Side chain swaps in a minibinder against a Bacillaceae TPR protein

The starting design is a helical minibinder of 81 residues, modelled against the N-terminal helices of a tetratricopeptide (TPR) repeat protein from Bacillaceae. Every structure and effect described here is computed, and none has been confirmed by experiment.

Target sequence, possibly one domain of the protein: MSVPLALAIKLRNEGHLEQSRELLLDLVKRYPNDGEIHFYCGQVHDSMGLEKEAVEFYEKAVRLGLKEESLKDAFVCLGSTYRVLGKYDESLEVLTKAQQQFPDYRPVQIFLALTLYSLKRYSEAMEIVLKNLIDTTDDEELHSYQRALKYYADHLE

Starting binder: NSSSEANSSLSILLKQILEKQSKSNVERWSEEDALIFAYGYVLLKERGVEVSENIRRAYERIKAIFERRGKAEEFDRRLSE

Computed backbone of the complex, before any changes:
């Protein structure tokens, strides 16, 4: 990771969004074919509530190519930002594709559930959330109900 | 320059790094953290932004550490990105 990009990420993480955005836009101008820089540029715009711009950067990042680690997060970010914009069909499409490509990446499953909820597909959304809760919780009291919760996740209708 | 809020944010970040990393010795910083700090200083200096003496001294110590470790060329290369 280049030092200017690392500084831009640190600035965003510390809440210095406008300075992070300025650096990332400069990096996009200098490296217009770098998918990773476009991805982080999407993230800073997203953090600033600039969702339309964020989507454009995320879409370009995916077109330009991303490492596997970044690609799965770009799908999540893109799906989430489409949902915030009310573009539920686009969100469902990208998150379904991401689930097929990264079936074990739980953030994809959770954001897919959020989009299903927005589409009023409540039983599908709850099933995903319940199964992920059971599969990931360390809580001993929840574990004592694991069998019942798994049963209900499959019998919500 | 025209983006005084952006320059202010970068100065604040560098001050916060020094305070949070207030390990009395920058030699304990990771090389990546040291390079991020040093790049931030160089960027402010290129923009003609005045920085505190503590920030300038931290930069000089970071530079001296890379030189002592035989990494002066790497330091210059990374800061030229």
């Amino acid at each position: 990771m280049s030092v200017p990009l690392a500084l831009a990420i640190k600035l965003r993480n510390e809440g210095h969004l406008e300075q992070s955005r300025e650096l990332l836009l400069d990096l996009v101008k200098r490296y217009p074919n770098d998918g990773e820089i476009h991805f982080y540029c999407g993230q800073v715009h997203d953090s600033m509530g600039l969702e339309k711009e964020a989507v454009e950067f995320y879409e370009k990042a995916v077109r330009l190519g991303l490492k596997e680690e970044s690609l799965k997060d770009a799908f999540v970010c893109l799906g989430s930002t489409y949902r915030v914009l009310g573009k539920y069909d686009e969100s469902l499409e990208v998150l379904t594709k991401a689930q097929q490509q990264f079936p074990d990446y739980r953030p994809v499953q959770i954001f897919l559930a959020l989009t299903l909820y927005s589409l009023k597909r409540y039983s599908e959304a709850m099933e995903i959330v319940l199964k992920n809760l059971i599969d990931t919780t360390d809580d001993e009291e929840l574990h004592s109900y694991q069998r019942a919760l798994k049963y209900y996740a499959d019998h919500l209708e | 320059n025209s983006s005084s809020e952006a320059n202010s944010s970068l100065s604040i970040l560098l001050k916060q790094i020094l305070e949070k990393q207030s390990k009395s010795n920058v030699e304990r910083w990771s090389e990546e953290d040291a390079l991020i700090f040093a790049y931030g200083y160089v960027l402010l200096k290129e923009r003609g932004v005045e920085v505190s003496e503590n920030i300038r001294r931290a930069y000089e110590r970071i530079k001296a550490i890379f030189e002592r470790r035989g990494k002066a060329e790497e330091f210059d290369r990374r800061l030229s990105e």

The binder's helix 3 lays L35, I36 and Y39 over a nonpolar patch formed by target V3, P4, A6 and L7. From helix 2, binder L10 also meets target L7, L13 rests against target L11, E14 and H16, I17 touches target K10, and K20 forms a salt bridge with target E14. At the binder's tail, R78 and E81 hydrogen bond to the backbone of the target's first few residues. Every swap is in the binder and is made on the working design, meaning the best one so far.

The Y39->V variant, set against the starting design, is predicted to be a far weaker binder. The tyrosine on helix 3 covers target V3, P4 and L7, and with valine the binder cannot be placed reliably at all. Valine is hydrophobic but short, and it favors helices poorly, so it may fail to reach the patch or may unsettle the helix. Y39 stays.

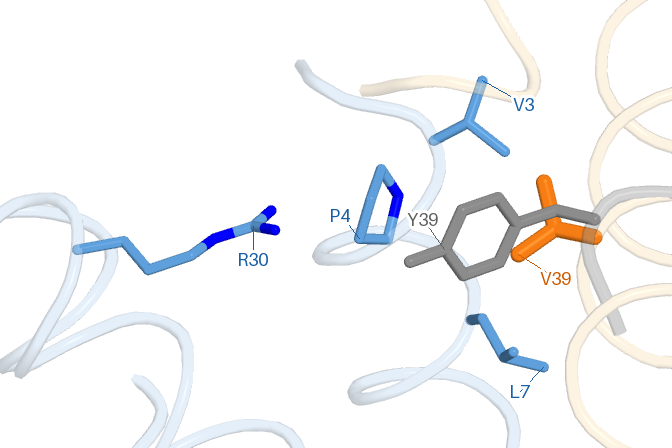
Y39->V near target V3, P4, L7 and R30, with the old side chain in gray, the new one in orange and target residues in blue. Only one of the repeated predictions is pictured each time, with dashes for its possible hydrogen bonds; the text follows the consensus of the predictions, so the two can differ.

With L10->Y and R47->M, predicted binding goes down. The binder shifts, and the new tyrosine lies against target Q19, whereas the leucine meets target L7. On helix 3, R47 only grazes target Q19, and methionine finds no lasting partner. Binder L13 also leaves target L11 and E14 for Q19, and binder S9 loses target H16. Giving up nonpolar contact with two target leucines could explain the drop, though neither swap can be blamed alone. Both are discarded.

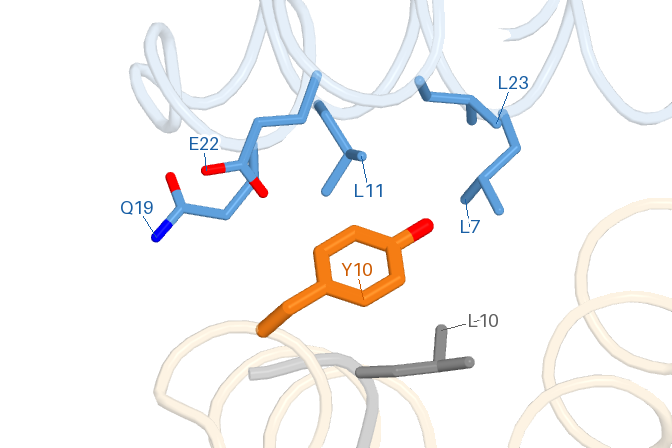
L10->Y with target L7, L11, Q19, E22 and L23, the old binder overlaid on the new pose.

The effect of L13->Y is favorable for predicted binding. This helix 2 position keeps its contacts with target L11, E14 and H16, and the tyrosine also reaches target L7. A broad ring probably covers this mixed nonpolar and polar surface more fully than leucine does. The gain comes even though binder I17 loses target K10, K20 loses its salt bridge to target E14, and R78 loses its hydrogen bond to target M1. Y13 enters the working design.

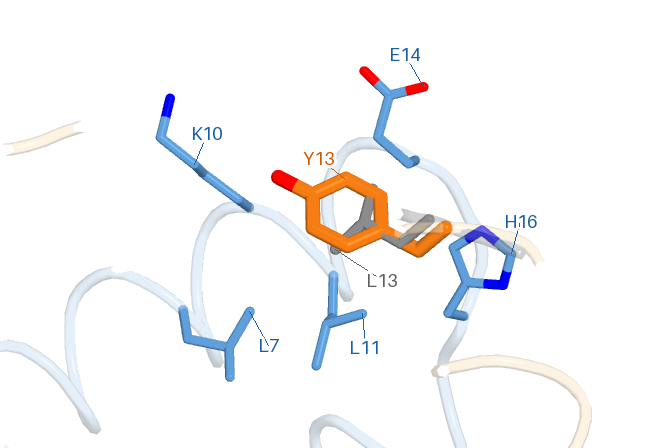
L13->Y among target L7, K10, L11, E14 and H16.

For the variant with S3->L and Y13->L, the computed affinity declines. Back as leucine, position 13 holds target L11 and E14 but gives up L7 and H16. On helix 1, S3 only brushes target E22, and its replacement makes no steady contact. The reversal at 13 is the likelier cause, since the opposite swap helps by itself. The working design keeps S3 and Y13.

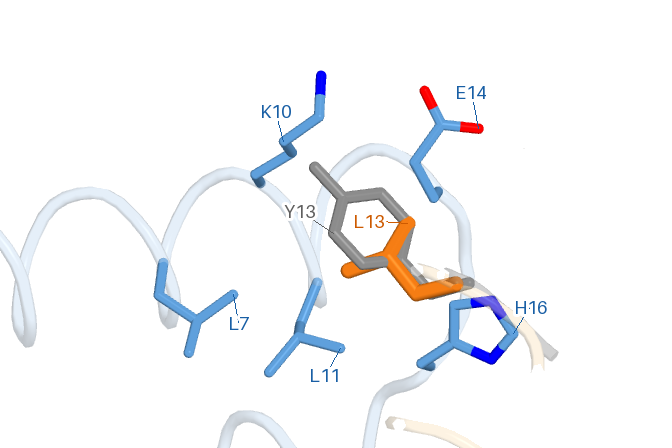
Y13->L beside target L7, K10, L11, E14 and H16.

After A6->M and Y13->M, the predicted affinity is much lower. On helix 1, M6 extends the alanine's contact with target Q19 to E18 and E22. Binder M13 keeps target L7, L11 and H16 and trades E14 for K10, while binder I36 loses target K10. These contacts do not explain so large a fall. A flexible methionine may be a poor substitute for a rigid ring, or M6 may sit badly between acidic side chains. Neither is kept.

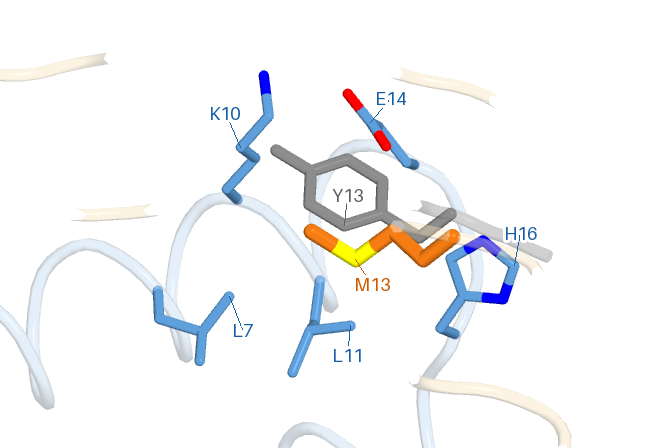
Y13->M with target L7, K10, L11, E14 and H16.

Next to the working design, the variant with Y39->L and E81->W is predicted to bind about equally well. Binder L39 still covers target V3, P4 and L7, which suggests that a nonpolar side chain longer than valine can serve without a ring. At the tail, W81 gives up the glutamate's hydrogen bonds to target V3 and Y31 and lies against target P4, L23, D26 and L27. New packing may offset lost polar bonds, and the pair is not carried forward.

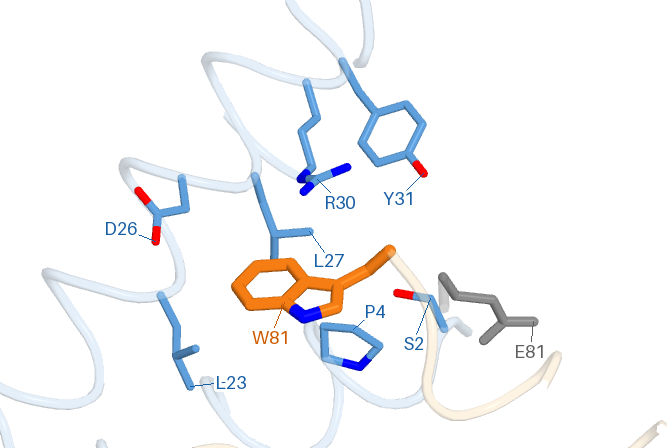
E81->W with target S2, P4, L23, D26, L27, R30 and Y31.

The variant with I17->R and G40->S, set against the working design, is a stronger binder in the prediction. On helix 2, I17 has no steady partner at this stage, whereas arginine forms a salt bridge with target E14 and lies along target K10, despite their like charges. Position 40 on helix 3 only skims target L7 as either residue. The binder also moves: its S8 and L10 gain hydrogen bonds to target E22, and its Y13 leaves target L7 and E14. The salt bridge is a plausible source of the gain, but the swaps are not tested separately. Both join the working design.

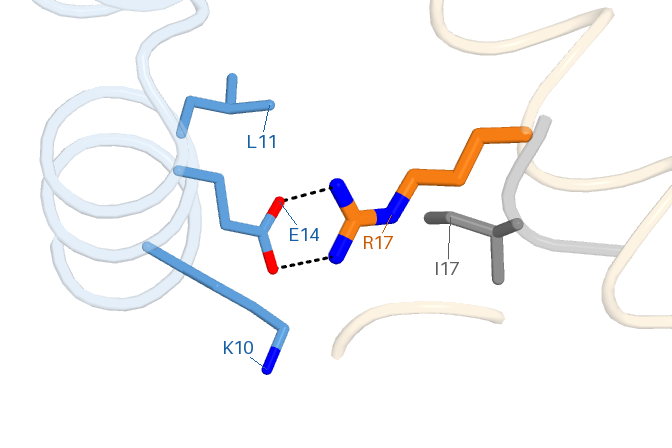
I17->R with target K10, L11 and E14, the old binder overlaid on the new pose.

With Y13->L and R17->M, modelled binding goes down. In the working design, Y13 now touches target L11, H16 and Q19 and hydrogen bonds to H16, while leucine reaches only target K10 and L11. Binder M17 stays against target K10 but has no charge to pair with target E14. The pose shifts, and binder S8 and L10 lose their hydrogen bonds to target E22. Stripping polar groups from this face of helix 2 probably costs the binder, so Y13 and R17 remain.

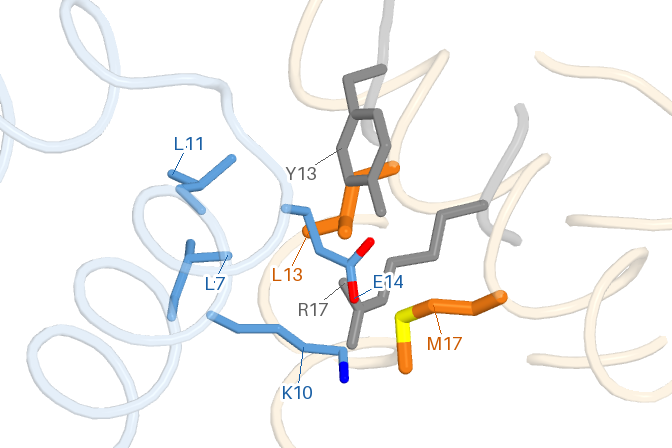
Y13->L and R17->M with target L7, K10, L11 and E14, the old binder overlaid on the new pose.

The joint effect of L10->W and Y39->W is roughly neutral for predicted binding. Each tryptophan keeps its predecessor's neighbors: target Q19, E22 and L23 for position 10, and target V3, P4 and L7 for position 39. Binder I36 gains target A6 and K10, but several hydrogen bonds disappear, including the one from binder Y13 to target H16. Both sites seem to have room for a large ring, with no net reward, and the working design is unchanged.

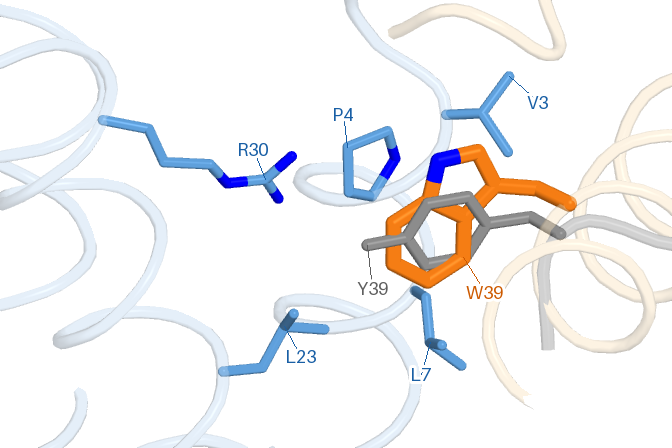
Y39->W near target V3, P4, L7, L23 and R30.

For the variant with L10->H and R78->Y, the predicted affinity declines sharply. Beforehand, binder L10 sits against target Q19, E22 and L23, and R78 on helix 5 leans on target V3. Afterward there is no trustworthy pose from which to read contacts. Size alone at 10 is an unlikely cause, given that tryptophan fits. Histidine's polarity or the loss of the arginine may be responsible, and both swaps are dropped.

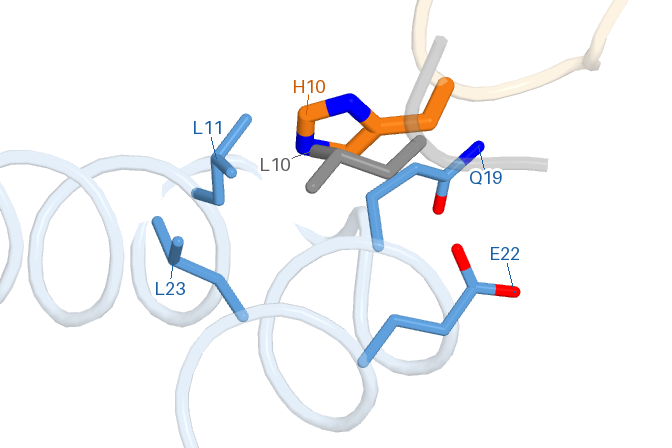
L10->H with target L11, Q19, E22 and L23.

After R28->D and F37->Y, the computed affinity is higher. Neither position, 28 in a loop or 37 on helix 3, holds a steady contact with the target before or after. Elsewhere, binder L14 gains target L7 and binder I36 gains target A6. An indirect effect on how the binder's helices sit is possible, but the contacts do not show which swap matters or how. Both are carried forward.

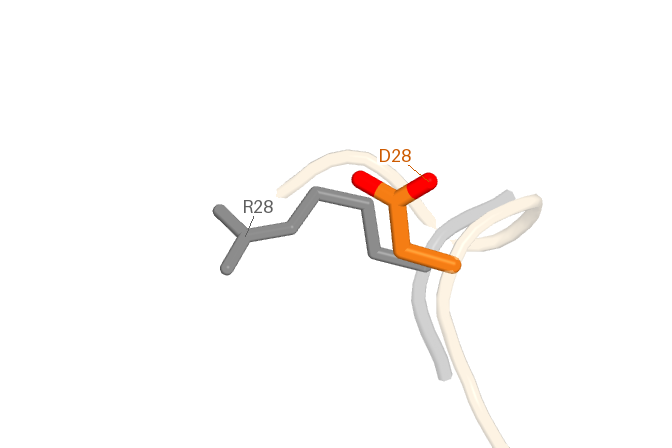
R28->D, with no target residue near enough to be drawn.

Next to the working design, the S9->L variant is expected to bind about as well. The serine on helix 2 only brushes target E18, Q19 and E22. Leucine makes fuller contact with the first two, and binder Y13 gains a hydrogen bond to target E14. A nonpolar side chain probably earns little on so polar a surface, and S9 stays.

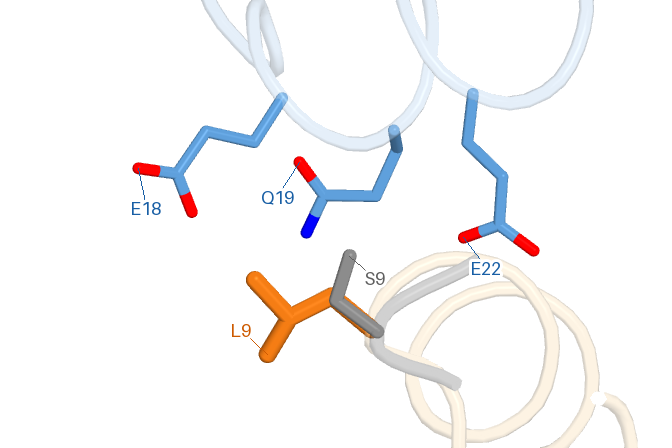
S9->L beside target E18, Q19 and E22.

The D76->E variant, set against the working design, is predicted to be an essentially equivalent binder. This helix 5 position has no lasting target contact in either form, and the swap keeps the charge while adding one methylene group, so little change is unsurprising. D76 is retained.

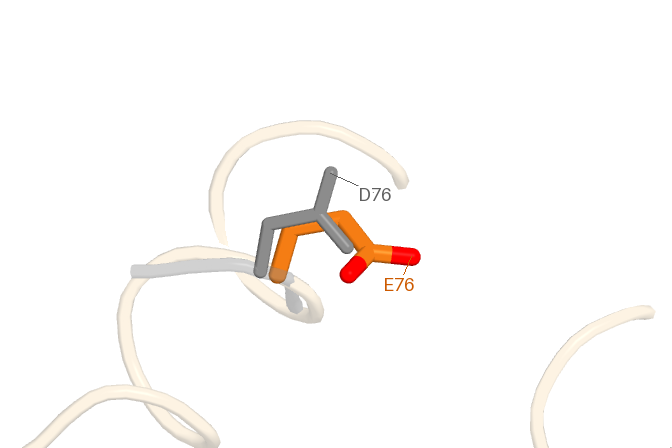
D76->E, with no target residue close enough to show.

With S80->Y and E81->L, predicted binding stays about where it is. At the end of helix 5, S80 makes a backbone hydrogen bond to target R30, which the tyrosine loses. Binder L81 keeps target S2 and Y31 but loses the hydrogen bonds to target V3 and R30. A new salt bridge from binder E46 to target R30 may compensate. Neither swap is adopted.

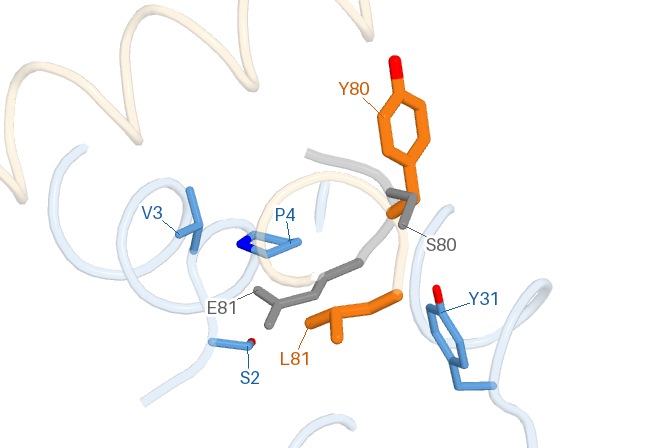
E81->L and S80->Y with target S2, V3, P4 and Y31.

The effect of I36->E is about neutral for modelled binding. The isoleucine on helix 3 touches target A6, L7 and K10. Glutamate gives up target A6 and adds a salt bridge to target K10, while binder L14 and Y39 both lose target L7 and binder R78 loses its hydrogen bond to target M1. The charge pair seems only to repay what is lost around it, so I36 stays.

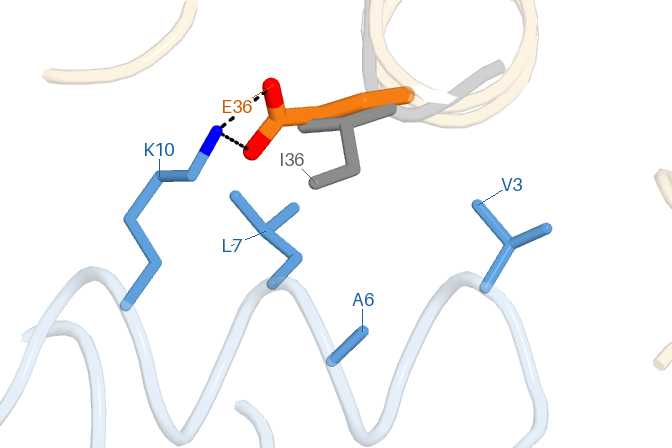
I36->E among target V3, A6, L7 and K10.

For the variant with S9->N and E32->D, the predicted affinity holds roughly steady. Asparagine settles against target Q19, which the serine only grazes. On helix 3, E32 has a faint contact with target A6, and the shorter aspartate has no steady one. Both are mild changes at the rim of the interface, which may be why they matter little, and neither is kept.

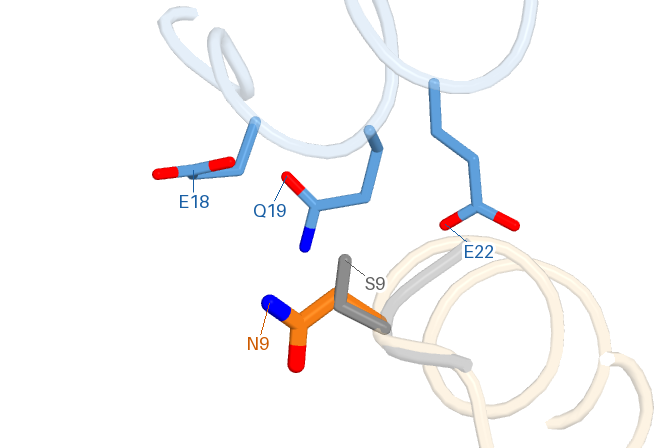
S9->N beside target E18, Q19 and E22.

The best design overall carries L13->Y, I17->R, G40->S, R28->D and F37->Y. It is predicted to bind far better than the start, and its interface is modelled with confidence.

Final binder: NSSSEANSSLSIYLKQRLEKQSKSNVEDWSEEDALIYAYSYVLLKERGVEVSENIRRAYERIKAIFERRGKAEEFDRRLSE

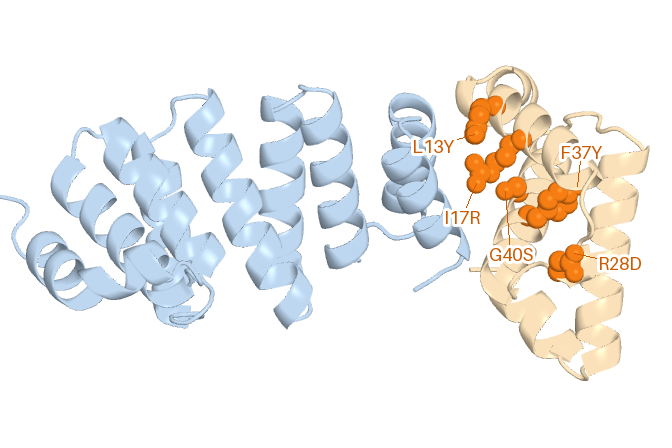
The final complex, with the target in pale blue, the binder in pale orange and side chains that differ from the start as orange spheres.

For this target, the predictions favor nonpolar cover over its V3, P4, A6 and L7, supplied by binder L14, L35, I36 and Y39. Position 39 appears to need reach, since leucine and tryptophan are tolerated in paired swaps while valine fares very badly. At binder position 13 they favor tyrosine, which rests on target L11 and hydrogen bonds to target H16, and which is the only gain traced to a single swap. Binder position 10 does well with leucine and accepts tryptophan.

Around that core, the favored design matches charges: binder R17 with target E14, binder D33 with target K10, and binder R47 with target E22 and D26. Its R78, S80 and E81 hold the target's N-terminus and its R30 and Y31, although the last two binder positions tolerate change. The predictions argue against valine at 39 and against giving up the tyrosine at 13. Less certainly, because the swaps come in pairs, they disfavor histidine or tyrosine at 10 and removing the arginines at 17, 47 and 78. Extra contact at the polar rim near target E18 and Q19 brings no predicted gain.